The target is GTP cyclohydrolase 1 type 2 from Peptoniphilaceae.

Target sequence: MSYLKVEIFVPKKYVVELANDLNEADILKEGCYDYAFSTMEVEGHWRPLEGANPFDGTVGQVQTRPEVKMEFRIKEEEREEVQRIIDRVHPYEVPVVNYIPLA

Starting nanobody, numbered sequentially along the chain: QWQLVESGGGLVQAGGSLRLSCTASGFIFSLLRMGWYRQTAGNEREWVALIRRSGTIYYADSVKGRFTISRDNAKNTVYLQMNSLKPEDTAVYYCTAIDQLGPGGYSEYWGQGTPVTVSS

Co-folded model of the target and the binder:
Amino acid sequence: MSYLKVEIFVPKKYVVELANDLNEADILKEGCYDYAFSTMEVEGHWRPLEGANPFDGTVGQVQTRPEVKMEFRIKEEEREEVQRIIDRVHPYEVPVVNYIPLA
Amino acid sequence: QWQLVESGGGLVQAGGSLRLSCTASGFIFSLLRMGWYRQTAGNEREWVALIRRSGTIYYADSVKGRFTISRDNAKNTVYLQMNSLKPEDTAVYYCTAIDQLGPGGYSEYWGQGTPVTVSS
Repeated sequence: MSYLKVEIFVPKKYVVELANDLNEADILKEGCYDYAFSTMEVEGHWRPLEGANPFDGTVGQVQTRPEVKMEFRIKEEEREEVQRIIDRVHPYEVPVVNYIPLA
Repeated sequence: QWQLVESGGGLVQAGGSLRLSCTASGFIFSLLRMGWYRQTAGNEREWVALIRRSGTIYYADSVKGRFTISRDNAKNTVYLQMNSLKPEDTAVYYCTAIDQLGPGGYSEYWGQGTPVTVSS
């Protein structure tokens, strides 16, 4: 049985909906507990370059935005369902999600 | 200024069909993630369906197989075809749009809603 660490970078207002949908699919279950996940407040940083959406801040200026990093463990076979749930709930067209193999 | 205008709601008997439309103006429509939510009296708004700008489609389990979301970028319009309607589908239906502005930014827009009543 192989496990992955999942790290999702998501706006705070979507954290509860993500957690609810993941838990409904039994993704956040650990032994006799459910809703087993952690959160960390982070600052996202980016600099728009030529060709970026003109409403994404000023080209050439570094932007910051508060986000939440959600973390939990999954079985490798759960990855596709987890990605499907994230893609439905997450507001971004391409969400930032890391899947990290665990020992 | 932007607008999201829903239409096509009304009264229908159980087993019947309705087609909701939402016309968007003041956007670059092809860049929007479009969706539908619904709200029954006294409850939180419930997600129904969405279509990403890529064309990828998702449905709530309660409507899967009965409802179809589609978009016509030439008409700046998203549709919700609702078949095999049940009294439980009675709600105010809201059109939604998300315009992702960049890796850390987005704007979320809501229409005023169109009521749907399904009688038994």

All structures and binding outcomes here are computed predictions, and experiments could show something different.

The first design makes the substitutions G104D and G105D in the binder's CDR3, and for binding they are predicted to be inconsequential. Unlike the glycines, both aspartates rest against target W46, and D105 forms a salt bridge with target R65. However, D104 lies near target E67 and D105 near target D56, so repulsion may cancel the gains. The starting sequence remains the baseline.

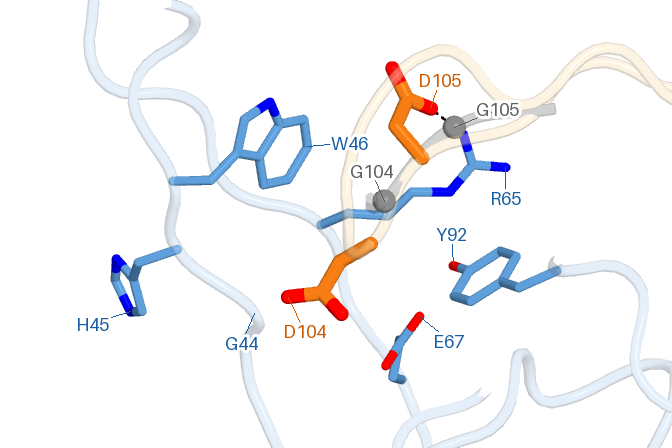
G104D and G105D, with old side chains in gray, new ones in orange, and target residues including W46, R65 and E67 in blue. Only one of the repeated predictions is pictured each time, with dashes for its possible hydrogen bonds; only those that persist from model to model count as bonds in the text.

The L101I/G102I variant is predicted to bind less avidly than the baseline. In CDR3, L101 lies against target F55, while G102 only grazes target D56. Two β-branched residues may restrict the loop, but the variant has no reliable modelled pose to confirm this, and neither is kept.

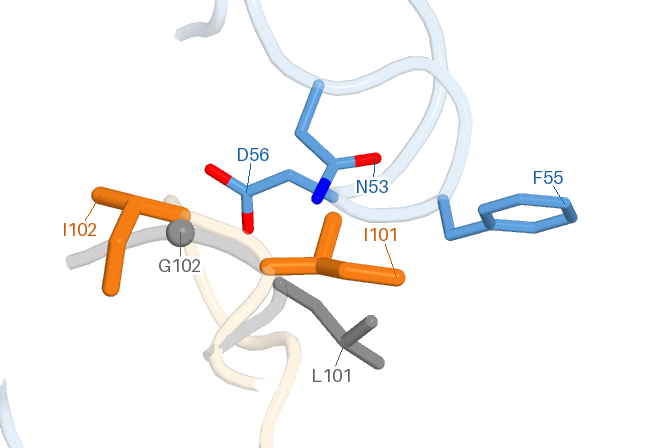
L101I and G102I laid onto the baseline pose, near target N53, F55 and D56.

Pairing D99E with G105D in CDR3 is predicted to enhance affinity. The contacts do little to explain why: position 99 gives up a marginal contact with target N53, and D105 only brushes target W46, F55 and R65. Elsewhere, binder Y58 gains packing against target D87. Both substitutions enter the baseline.

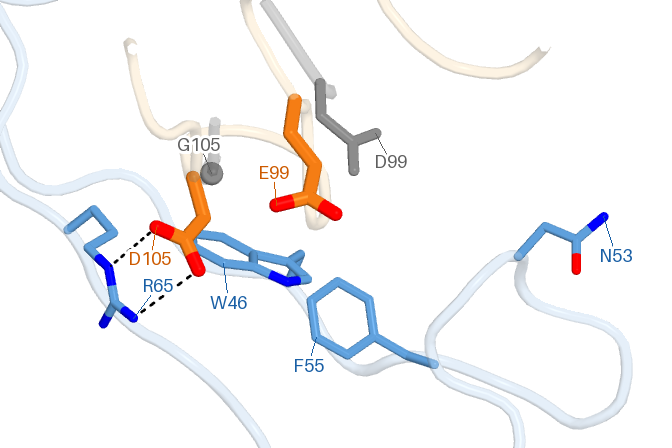
D99E and G105D with target W46, N53, F55 and R65.

Set against this new baseline, I98Y comes out better in the prediction. Both side chains at this CDR3 position sit on target P91, but an aromatic ring may suit the face of a proline better. Binder R33 also gains contacts with target P91 and the D87 backbone, and binder R52 now packs against D87. Y98 is carried forward.

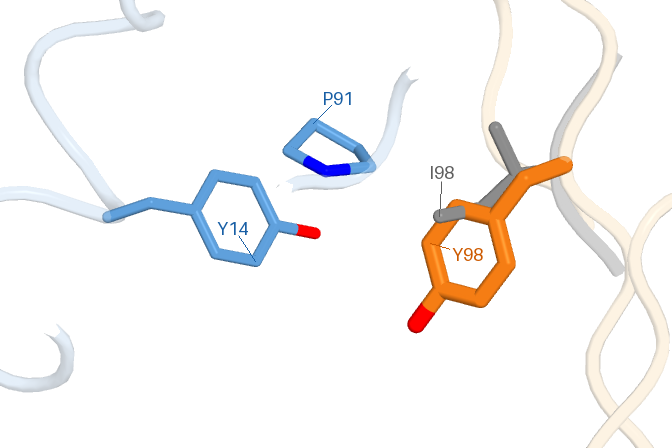
I98Y beside target Y14 and P91.

Carrying R33K and Y98I, the binder is expected to interact more weakly than the baseline does. In CDR1, R33 hydrogen-bonds to the target backbone at D87, R88, H90 and Y92. Lysine keeps only the bonds to R88 and H90, plausibly because it lacks arginine's broad array of donors. Y98I also undoes the previous gain, so lysine's share of the loss is unclear. Both are dropped.

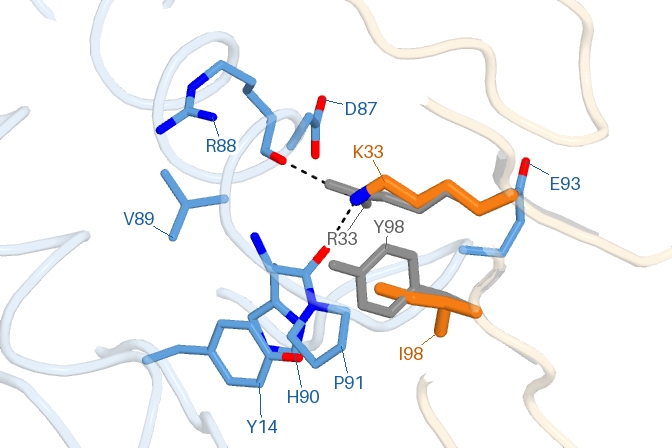
R33K and Y98I with target residues including D87, R88, H90 and P91.

Y58E, applied alone, is predicted to yield a far looser binder. The CDR2 tyrosine lies against D87 and R88 on a target helix, whereas the glutamate variant cannot be placed with confidence. Losing the ring and bringing a negative charge toward D87 probably outweighs any attraction to R88. The baseline stands.

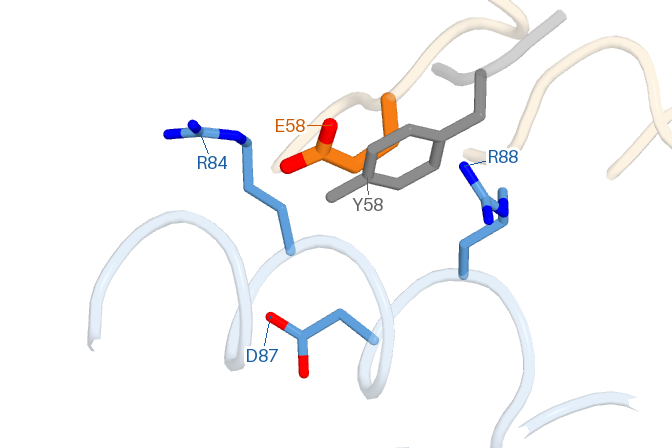
Y58E beside target R84, D87 and R88.

For binding, Y58R with Y106F is predicted to be very harmful. One substitution removes the ring lying on target D87 and R88. The other takes the hydroxyl from a CDR3 tyrosine nestled among target P11, Y14, P91 and Y92. No dependable pose emerges and the two effects cannot be separated, so both tyrosines stay.

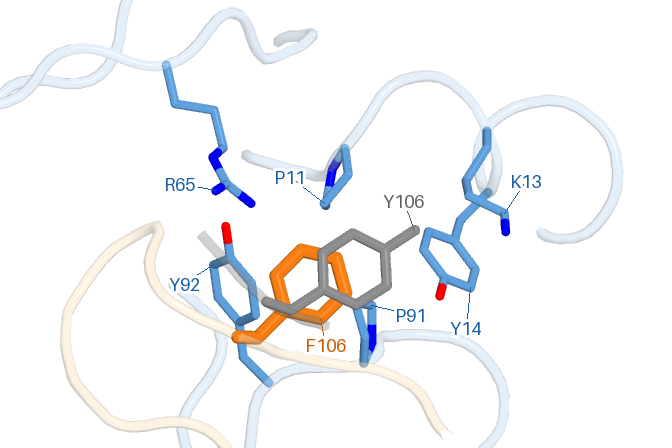
Y106F among target residues including P11, Y14, P91 and Y92.

The R33F/P103V design is expected to bind far less avidly than the baseline. Phenylalanine cannot supply R33's hydrogen bonds to the target backbone, and valine replaces a CDR3 proline that rests on target W46 and may shape the loop. Either could matter, though the variant's placement is uncertain. It is set aside.

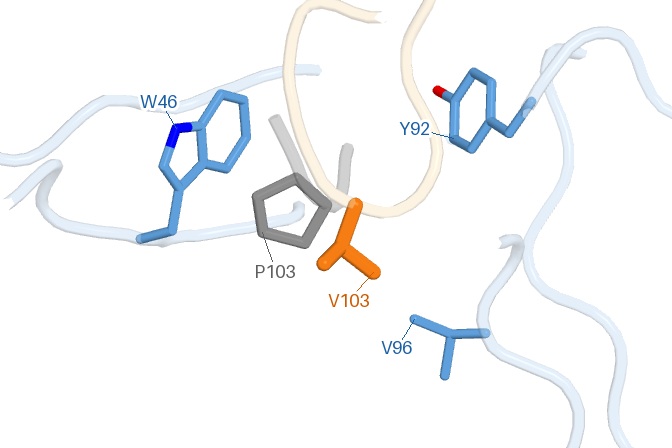
P103V laid onto the baseline pose, near target W46, Y92 and V96.

Combining I28H with E108Q sharply reduces predicted affinity. Position 28 in CDR1 has little contact with the target before or after. In CDR3, Q108 preserves the hydrogen bond to target Y14 but loses the salt bridge to target K13, which makes the missing charge the likelier cause. Binder E99 and L101 also lose their packing on target P54 and D56, respectively. Neither substitution is kept.

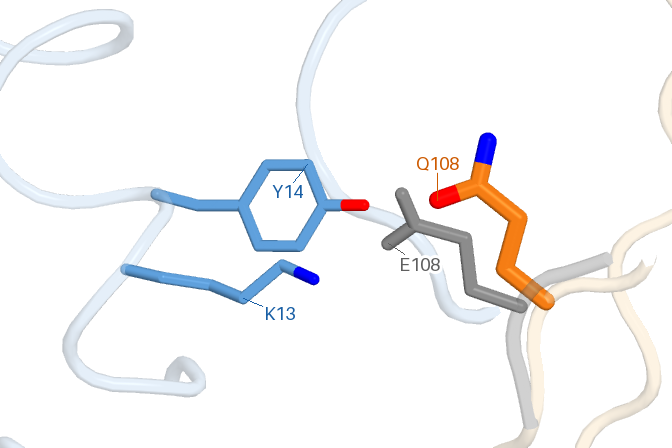
E108Q with target K13 and Y14.

Compared with the baseline, R33L with E108Q is computed to be far worse. Leucine has no side-chain donors for the target backbone around R88 and H90, and glutamine cannot form the salt bridge to target K13. Two polar anchors are presumably lost together, although the model settles on no clear arrangement. The baseline is unchanged.

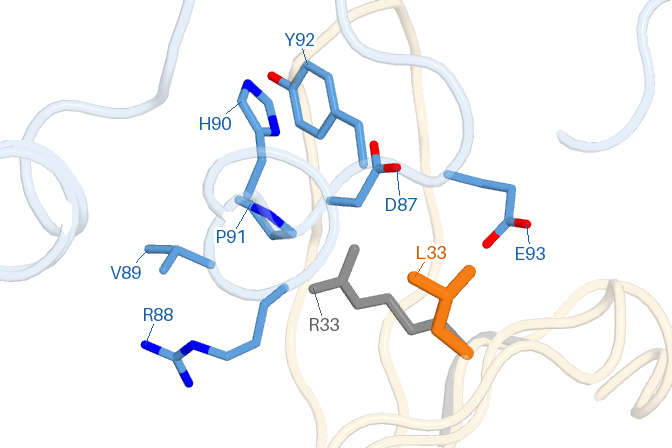
R33L laid onto the baseline pose, beside target residues D87 through E93.

With R33D and R52L, the binder's predicted interaction is far weaker than the baseline's. In CDR2, R52 normally forms a salt bridge with target E93 and hydrogen-bonds to the backbone of target D87 and E93. Leucine can do neither, while D33 would point an acid toward backbone carbonyls. That mismatch is inferred without a trustworthy pose, and both arginines are retained.

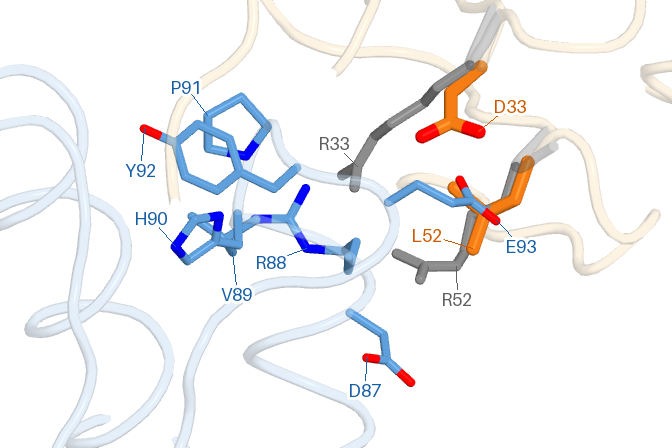
R33D and R52L laid onto the baseline pose, beside target residues D87 through E93.

R52Y by itself is expected to yield a much looser binder. The variant cannot be reliably positioned, but it does isolate position 52. Tyrosine offers bulk and a hydroxyl, so the loss suggests that the site between target D87 and E93 calls for arginine's positive charge and hydrogen-bonding reach. R52 stays.

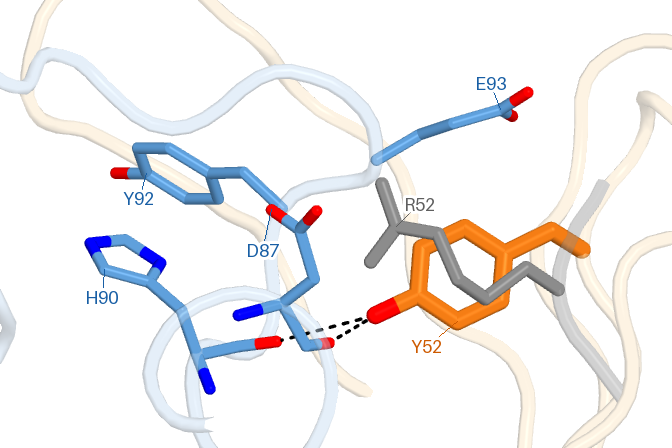
R52Y with target D87, H90, Y92 and E93.

Together, S54H and Y106I are predicted to do serious harm to binding. In the baseline, S54 in CDR2 bonds through its backbone to target E93, and binder Y106 spans target P11, Y14, P91 and Y92. Isoleucine may fill that space poorly, or histidine may crowd CDR2. The modelled complex is too uncertain to decide, and the pair is dropped.

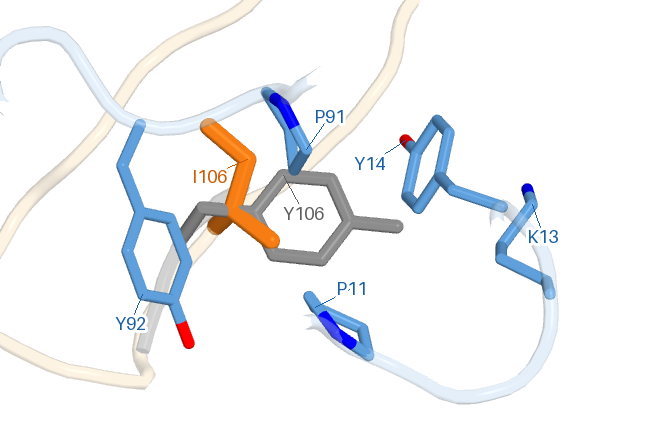
Y106I among target P11, K13, Y14, P91 and Y92.

The P103M/D105H variant is expected to hold the target much less tightly than the baseline. In the current baseline, both positions pack against target W46, and D105 forms a salt bridge with target R65. Histidine gives up the negative charge and methionine may slacken the loop, though there is no firm pose to check this against. Neither is carried forward.

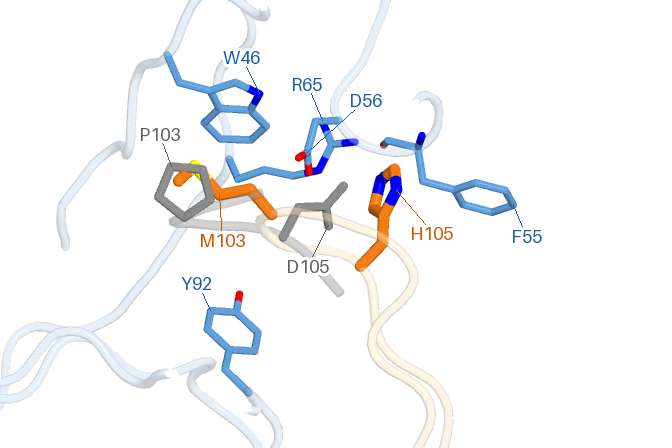
P103M and D105H with target W46, F55, D56, R65 and Y92.

R33Y with Y106L is modelled as a strongly affinity-reducing change. It replaces both the arginine that grips the target backbone and the ring seated by target P91 and Y92, leaving the binding geometry unresolved. The result agrees with the other losses at these positions, but none of those designs changes either residue alone. The baseline holds.

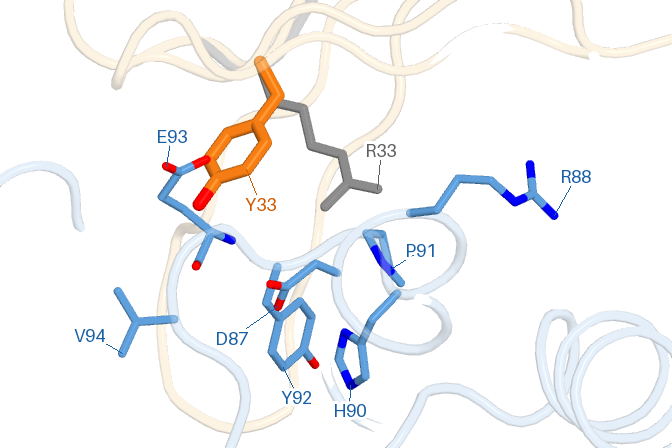
R33Y laid onto the baseline pose, near target residues including D87, R88, H90 and Y92.

Against the baseline, Y58F with G104Y comes out far better in the prediction. F58 keeps the packing on target D87 and R88 and also reaches target R84. Y104 preserves the glycine's backbone hydrogen bond to target Y92 while laying its ring against target F9, G44, H45, W46, E67 and V96. Filling that space is a plausible source of the gain, although the two substitutions are not separated here. Both join the baseline.

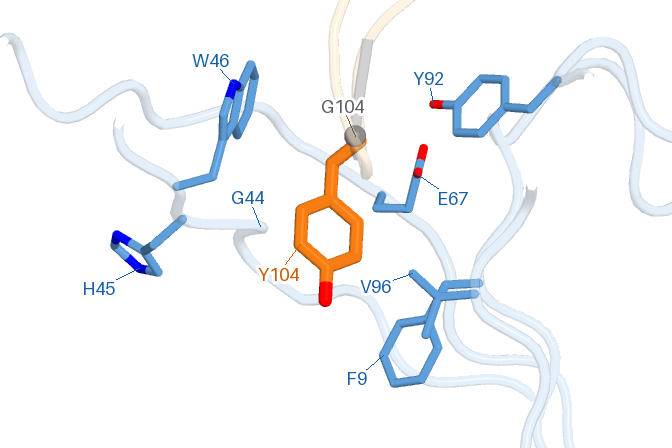
G104Y among target F9, G44, H45, W46, E67, Y92 and V96.

Carrying Y104L, the binder forms a weaker predicted interaction than the new baseline. Leucine retains the backbone bond to target Y92 and still touches target G44, W46, E67 and V96, but it loses F9 and H45. The longer, flatter tyrosine appears to fill this site more completely, and it is kept.

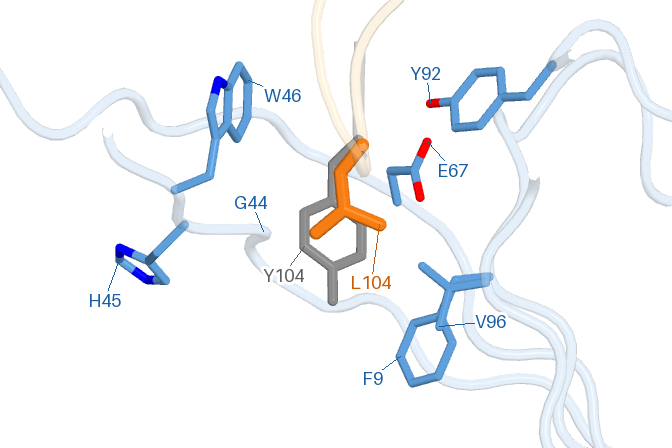
Y104L with target residues including F9, H45, W46 and V96.

Applying F58Y and Q100R is computed to yield a far looser binder. Y58 touches the same target residues as F58. In CDR3, R100 merely rests on target V94, losing the glutamine's packing on target Y92 and its hydrogen bonds to the E93 and V94 backbone. Binder S54 also loses its bond to target E93, though some contacts form elsewhere. These shifts point toward Q100R without excluding a cost from F58Y, and both are rejected.

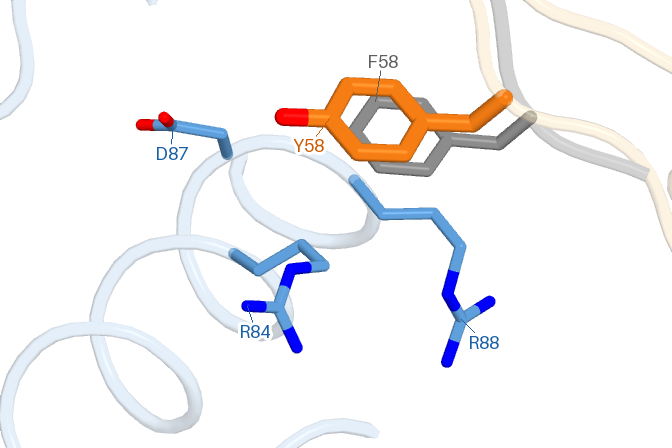
F58Y beside target R84, D87 and R88.

For binding, R53N with G102E is predicted to be highly detrimental. In CDR2, N53 keeps the arginine's backbone hydrogen bond and packing with target E93. In CDR3, E102 adds contacts with target W46, P54 and F55, where glycine only skims W46. Meanwhile, binder E99 loses target P54 and binder Y104 loses target F9. The contacts do not readily explain so large a drop, though reduced charge attraction or loop strain could contribute. Neither substitution is kept.

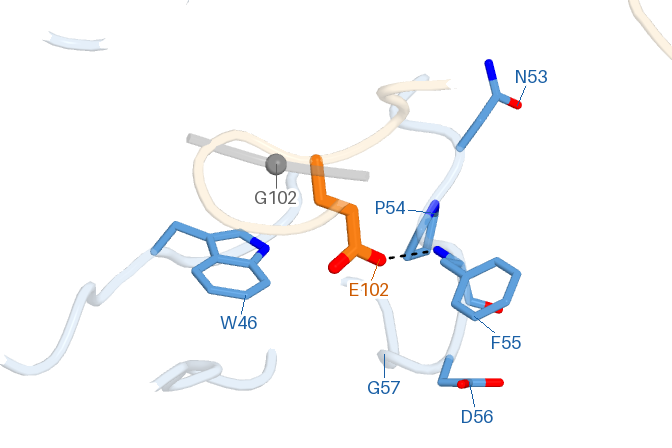
G102E with target residues including W46, P54, F55 and D56.

The best design overall carries Y58F, I98Y, D99E, G104Y and G105D. It is predicted to bind far better than the starting nanobody, and its interface is modelled with confidence.

Final sequence: QWQLVESGGGLVQAGGSLRLSCTASGFIFSLLRMGWYRQTAGNEREWVALIRRSGTIFYADSVKGRFTISRDNAKNTVYLQMNSLKPEDTAVYYCTAYEQLGPYDYSEYWGQGTPVTVSS

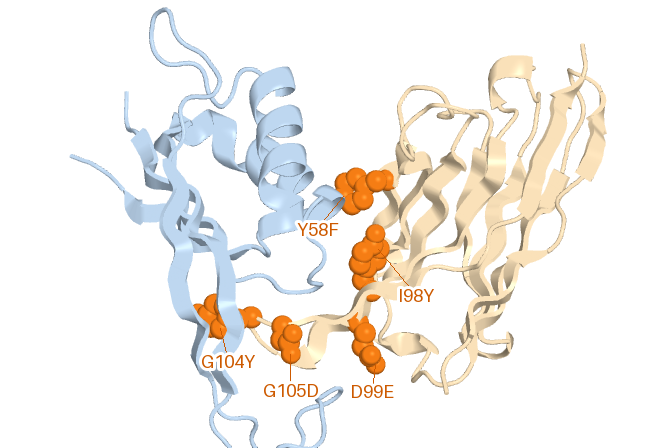
The whole final complex, with the target in pale blue, the binder in pale orange and side chains that differ from the start as orange spheres.

The predictions favor a binder that meets the target's D87 to V94 stretch with hydrogen-bond donors: arginine at binder positions 33 and 52, and glutamine at 100. Of these, only R52 is tested alone. Around that polar center they favor aromatic rings, with Y98 on target P91, F58 on the target helix bearing R84, D87 and R88, Y104 in the site lined by target F9, H45 and W46, and Y106 beside target Y14 and Y92. Acidic side chains appear to fit where they have a basic partner, as binder D105 has in target R65 and binder E108 in target K13.

The same predictions argue against replacing the arginines at 33 and 52, putting a charge at 58, shrinking Y104 to leucine or neutralizing E108. They also favor leaving binder L101, G102 and P103 in place, although that evidence, like that for R33 and E108, comes only from paired substitutions. Added contacts alone do not ensure better predicted binding, particularly when they bring an acid close to target D56 or E67.